The target was Ribonuclease 3 from Clostridia.

Target sequence: MLDQVMKALGYTFRDEALLRRALTHPSMGKNDNQRLEFLGDAVLQYLMSDALYQAHPDEREGALTHRRALLVCEAALSPIAKKLGLGEALIMDRGEELTGGREKPSVLCDTMEAVLAAVYLDGGMEAARGVVERCWPEEGEVSRPLQDAKGALQEVLQKDGGDAPTYEITGQSGPPHAPVFRATVYRYGKALAEGEGKTKKQAEQAAALAALQQIQNS

Starting minibinder sequence: GSGSSSSDSPEEIRELGEEIVIAFRSGAMTDFQAIVHVADLLVPVLEGDDLAKAEQALENAEAFEEAFRESPYRSFVQRFVAELRQLVERLR

All structures and binding effects described here were predicted by computation, and none was measured.

The first variant combined E15N and F32E and was predicted to be deleterious relative to the starting design. Binder F32, on helix 3, had rested against the target's L70, L71 and P137, whereas E15 on helix 2 had no consistent partner. The variant could not be placed reliably on the target. A carboxylate facing a nonpolar patch was the likelier problem, although the swaps were not separated.

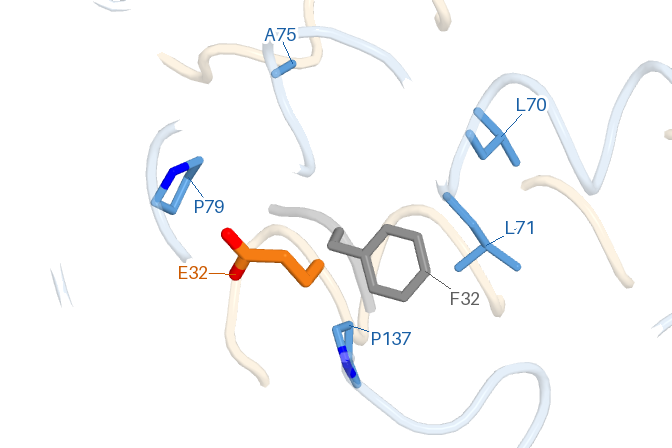
The F32E swap beside target L70, L71, A75, P79 and P137, with the old side chain in gray, the new one in orange and target residues in blue. These views use one predicted model apiece and draw its polar contacts as dashes; some don't hold up in repeat predictions, and the text doesn't count them.

D8E with V43L was predicted to be strongly beneficial. On binder helix 3, valine had reached only target A63, while the longer leucine also lay against H66 and R67. The binder's loop residue E8 gained a salt bridge to target R144. The binder shifted, and its E47 and E83 formed hydrogen bonds to the target's R60 backbone and H66, respectively. Fuller packing along the target helix plausibly contributed, and both swaps were carried forward.

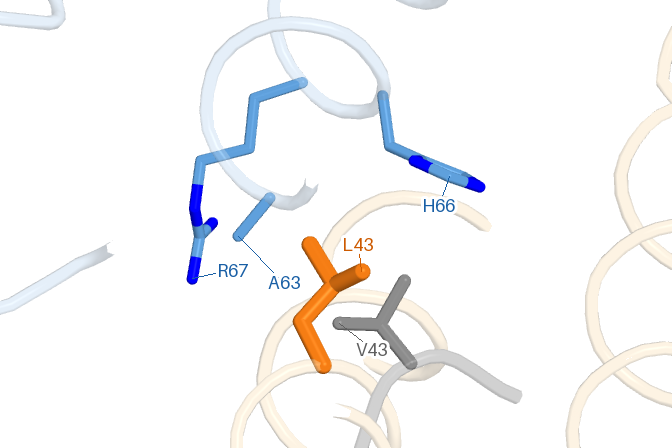
The V43L swap with target A63, H66 and R67.

For L43M with F80L, the predicted effect was strongly negative against the new best design so far. Binder L43 and F80, the latter on helix 5, had both leaned on target H66. The replacements were still hydrophobic, which suggested that shape mattered here, but there was no dependable model of the complex to show how.

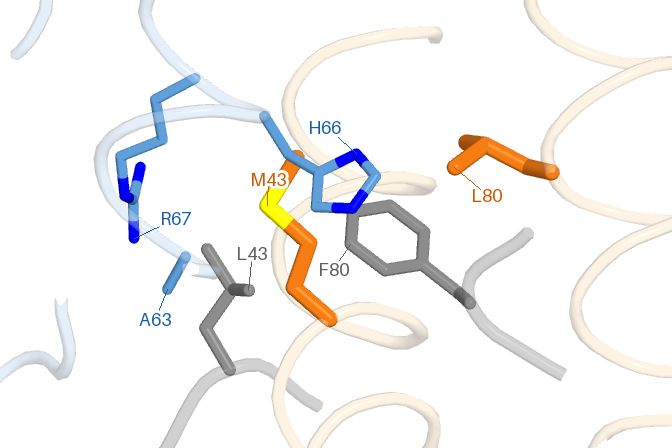
The L43M and F80L swaps with target A63, H66 and R67.

E19K with F76L was expected to hurt considerably. Binder position 19 kept its contact with target L146 despite the charge reversal. On helix 5, F76 had covered target A69, L70 and C73, of which leucine retained only L70. The binder moved, and its E47 lost the hydrogen bond to the target's R60 backbone. Either swap could have been responsible.

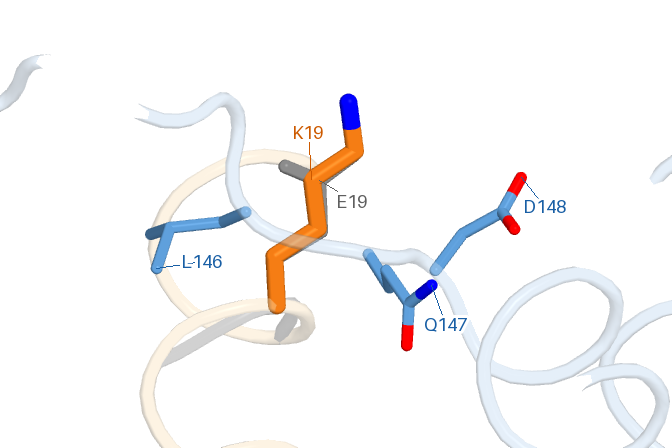
The E19K swap near target L146, Q147 and D148, with the old binder overlaid on the new pose.

L43N alone was predicted to be deleterious. Asparagine still touched target A63 and H66, and even hydrogen-bonded to H66, but it no longer packed against R67. Binder E47 also parted from target A63. A new hydrogen bond apparently did not repay the loss of leucine's nonpolar surface, perhaps because an amide must give up its bonds to water on entering an interface.

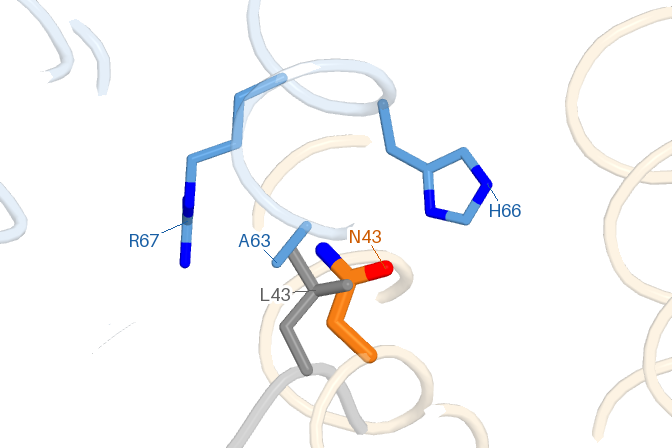
The L43N swap with target A63, H66 and R67.

Pairing D40P with F80G had a large negative predicted effect. The swaps removed binder D40's salt bridge to target R67 and the ring that had met target H66, and no trustworthy binding arrangement emerged. Proline interrupts helical hydrogen bonding and glycine loosens a helix, so the binder's own fold may also have suffered.

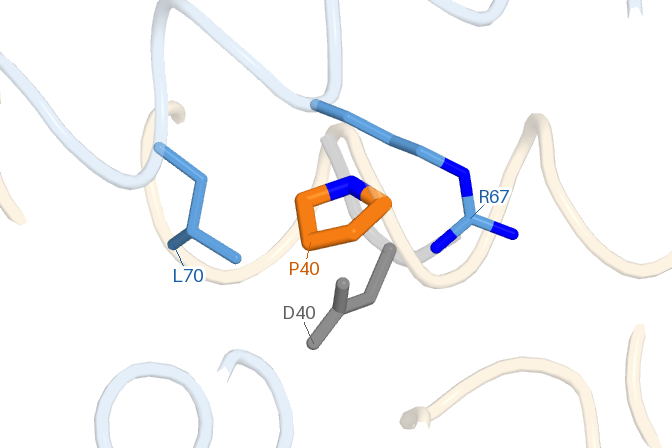
The D40P swap with target R67 and L70.

E8F with A23S was predicted to be neutral and was not retained. Binder position 8 gave up its salt bridge to target R144, and position 23 lost its faint contact with target L146 and L209. The salt bridge therefore seemed dispensable, which pointed indirectly to V43L as the more useful half of the earlier pair.

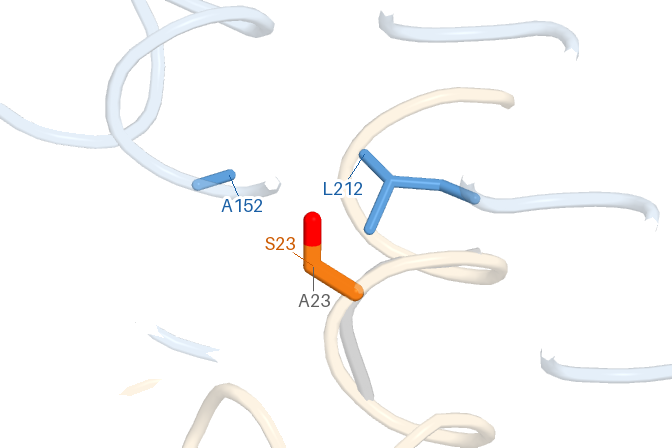
The A23S swap near target A152 and L212, with the old binder overlaid on the new pose.

The variant carrying E47D and Y73W was predicted to be strongly deleterious. The shorter acid at binder position 47 still hydrogen-bonded to target R60 but no longer reached A63. In a binder loop, Y73 had hydrogen-bonded to the backbone of target L70 and A76. Tryptophan packed in the same area without those bonds, and binder I35 lost contact with target L70. The missing tyrosine hydroxyl offered a reasonable explanation, though E47D may have shared the blame.

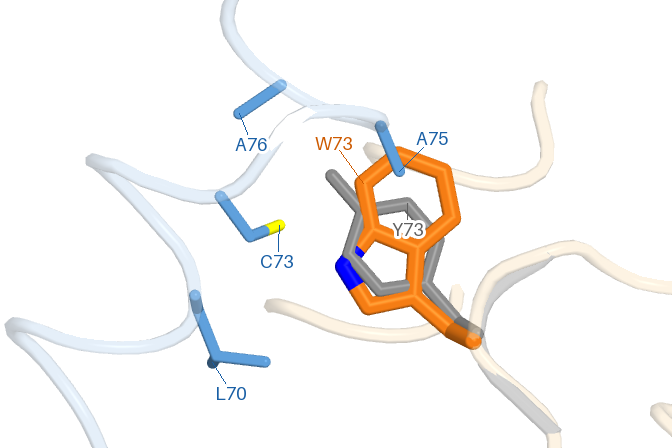
The Y73W swap near target L70, C73, A75 and A76, with the old binder overlaid on the new pose.

E18Y together with F80H was expected to hurt badly. Binder position 18 had no lasting target contact in either form. H80 stayed against target H66 and added a hydrogen bond, but the binder shifted, separating its L43 from H66 and breaking its Y73 bond to the target's L70 backbone. As with L43N, a polar contact to H66 seemed a poor trade for the surrounding fit.

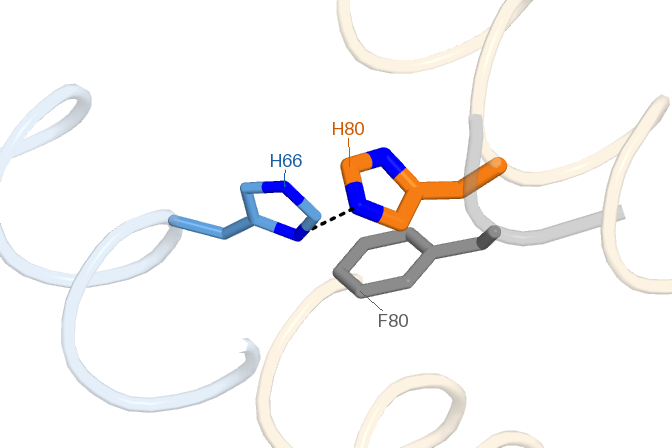
The F80H swap with target H66.

The predicted effect of I35A with L43R was strongly negative. Binder I35 had sat against target L70, and alanine offered less surface to do so. Arginine at position 43 brought a positive charge to a site bordered by target R67. Lost packing and repulsion were both plausible, but the variant's placement was too uncertain to confirm either.

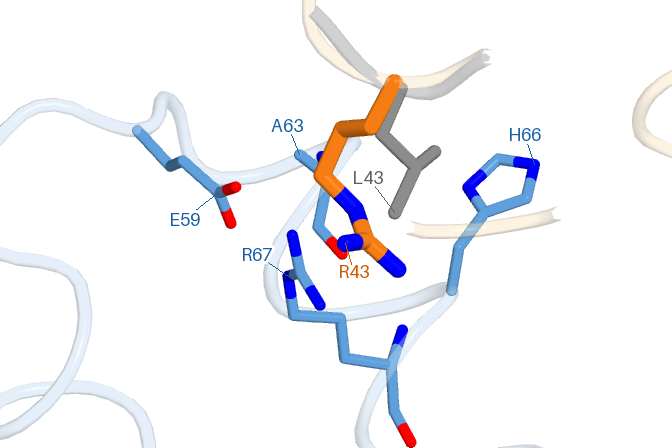
The L43R swap near target E59, A63, H66 and R67, with the variant overlaid on the earlier design's pose.

L43V with F76A was predicted to be highly deleterious. Valine kept target A63 and H66 but lost R67, while alanine at binder position 76 only grazed target L70. The binder moved, and its E47 let go of target R60. Because this variant undid V43L, the loss could not be assigned to the missing ring at position 76.

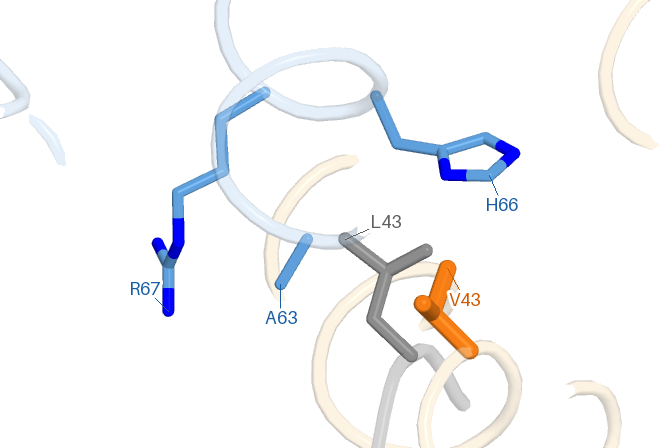
The L43V swap with target A63, H66 and R67.

A23L with V36L was expected to help. The new side chains made only light contacts, L23 on helix 2 with target L146, A152 and L212, and L36 on helix 3 with target L71, where valine had lacked a steady partner. However, the binder settled differently: its I20 met target L146, its S26 met L212, and its E19 hydrogen-bonded to the Q147 backbone. The gain may have come from this broader engagement of helix 2. Both swaps joined the best design so far.

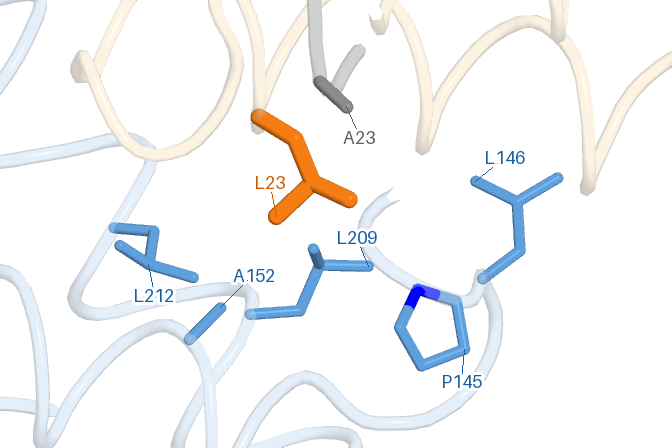
The A23L swap with target P145, L146, A152, L209 and L212.

On that background, F32I was predicted to be neutral. Phenylalanine had contacted target L71, P137 and V142, whereas isoleucine contacted A76 and P137, and binder L36 now packed against target L71. An aromatic ring thus appeared unnecessary when another sizeable hydrophobic group took its place. The best design so far kept F32.

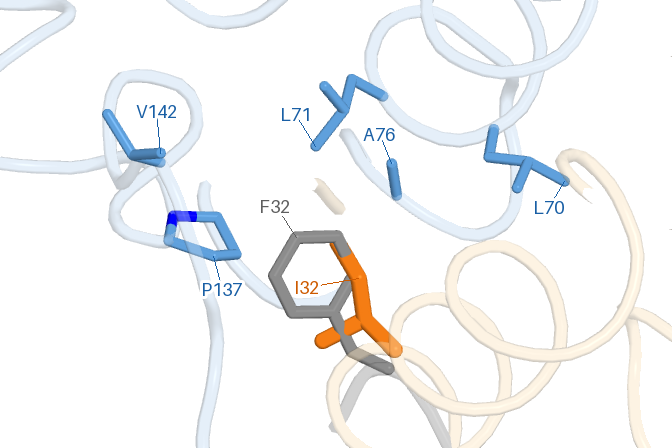
The F32I swap with target L70, L71, A76, P137 and V142.

For F32S with Q33E, the predicted effect was large and negative. Binder Q33 had lain against target V142 and hydrogen-bonded to its backbone, next to the patch covered by F32. Neither replacement held a consistent contact, and the binder shifted. Serine was probably too small and polar for this patch, although the loss of Q33 could also have mattered.

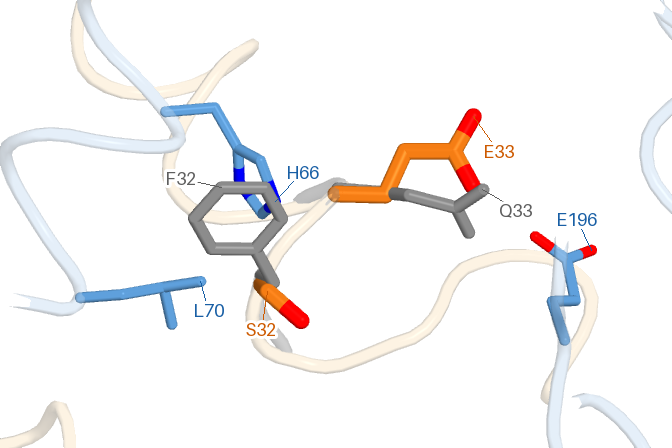
The F32S and Q33E swaps with target H66, L70 and E196, with the old binder overlaid on the new pose.

F32D with A39S was predicted to be strongly deleterious. Aspartate merely brushed target A75 and made none of phenylalanine's contacts. Binder position 39 touched the target only lightly before and after, while Y73 lost its bond to the target's L70 backbone. The result again suggested that position 32 needed a nonpolar side chain, though each polar replacement had come with a second swap.

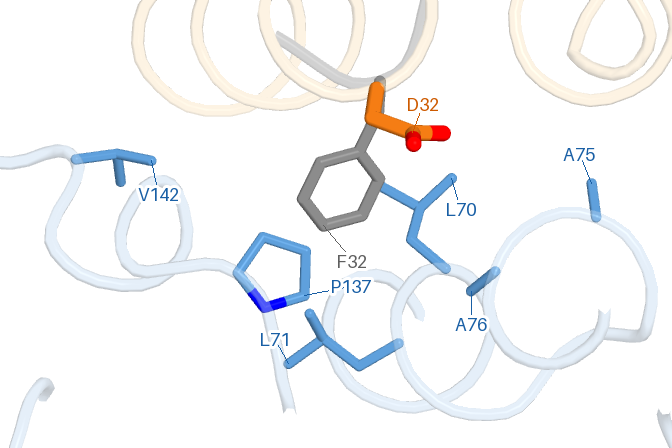
The F32D swap with target L70, L71, A75, A76, P137 and V142.

E19V with R25Q was expected neither to help nor to hurt. On binder helix 2, valine traded glutamate's contacts with target L146, Q147 and L209 for packing against A149. Glutamine hydrogen-bonded to target Q216, where arginine had simply rested. This part of the interface seemed able to exchange one set of contacts for another, and neither swap was kept.

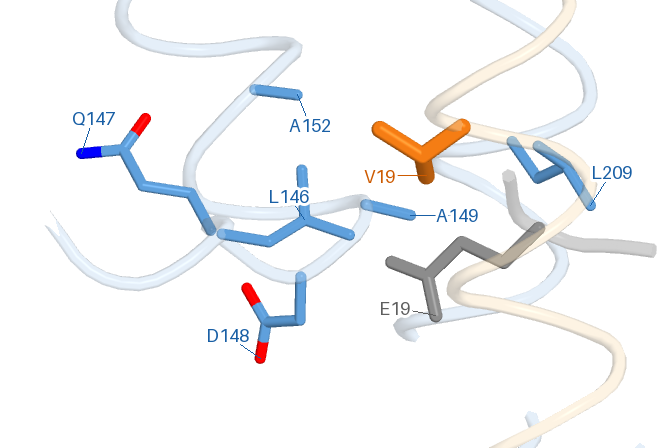
The E19V swap with target L146, Q147, D148, A149, A152 and L209.

L16Y with G27W had a negative predicted effect. Binder L16 had touched target L146 and Q147, whereas tyrosine lay against R144 and P145. Tryptophan, in the loop after helix 2, scarcely reached target K159, and binder F32 lost target V142. The added bulk may have disturbed the fit, or the loop may have needed glycine's flexibility, but the contacts did not settle the cause.

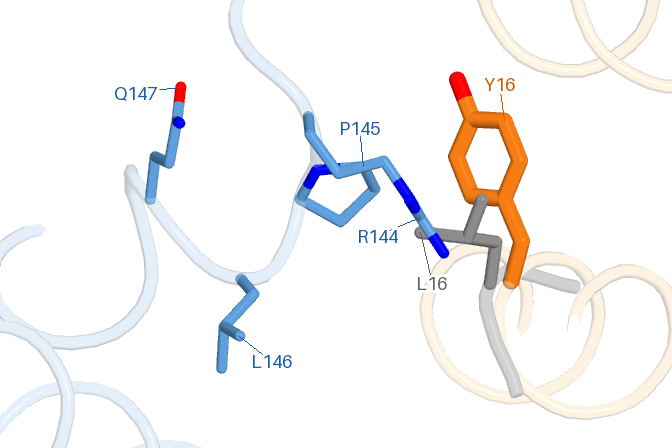
The L16Y swap with target R144, P145, L146 and Q147.

F76P alone was predicted to be beneficial and was kept. Proline retained contact with target L70 but gave up A69 and C73. Farther away, binder L23 and M29 gained packing against target L146, and M29 also met P145, while some other helix 2 contacts were lost. The local contacts did not explain the gain. Proline is often tolerated near the start of a helix and may have adjusted how helix 5 sat. The earlier variants with leucine or alanine here, each bearing a second swap, therefore could not be read as showing a need for a large side chain.

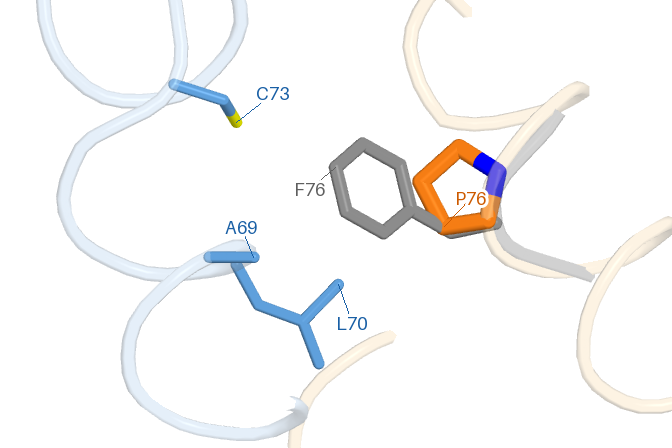
The F76P swap with target A69, L70 and C73.

The overall best design carried D8E, A23L, V36L, V43L and F76P. It was predicted to be far better than the starting design, and its interface was modelled with confidence.

Final sequence: GSGSSSSESPEEIRELGEEIVILFRSGAMTDFQAILHVADLLLPVLEGDDLAKAEQALENAEAFEEAFRESPYRSPVQRFVAELRQLVERLR

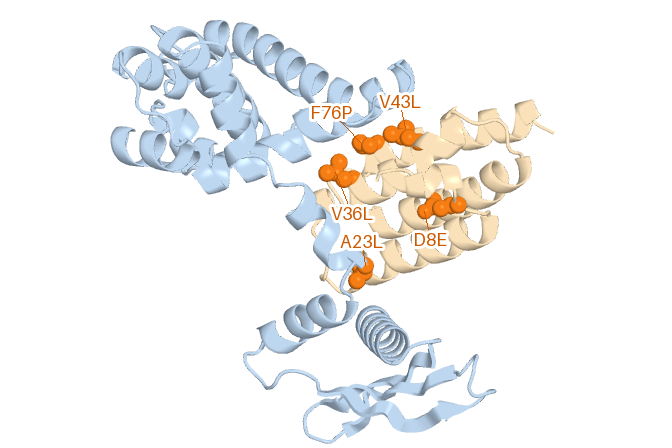
The whole final complex, with the target in pale blue, the binder in pale orange and side chains that differ from the start as orange spheres.

Taken together, the predictions favored a binder that covered the target's nonpolar surface around L70, L71, P137 and V142. Binder position 32 suited a substantial hydrophobic residue, either phenylalanine or isoleucine, supported by I35 and L36. Against target A63, H66 and R67, leucine was the preferred residue at binder position 43. Proline was favored over phenylalanine at position 76, and the best design used L16, L23 and M29 to cover target L146.

Around this packing, the favored design kept polar contacts from binder D40 to target R67, E47 to the target's R60 backbone, Y73 to the target's L70 and A76 backbone, and E83 to target H66. Binder positions 8, 19 and 25 tolerated some change. The predictions argued against polar or charged residues at positions 32 and 43, even where one added a hydrogen bond. On the weaker evidence of paired swaps, they also discouraged replacing F80, putting proline at position 40, shortening E47 or giving up the tyrosine at position 73.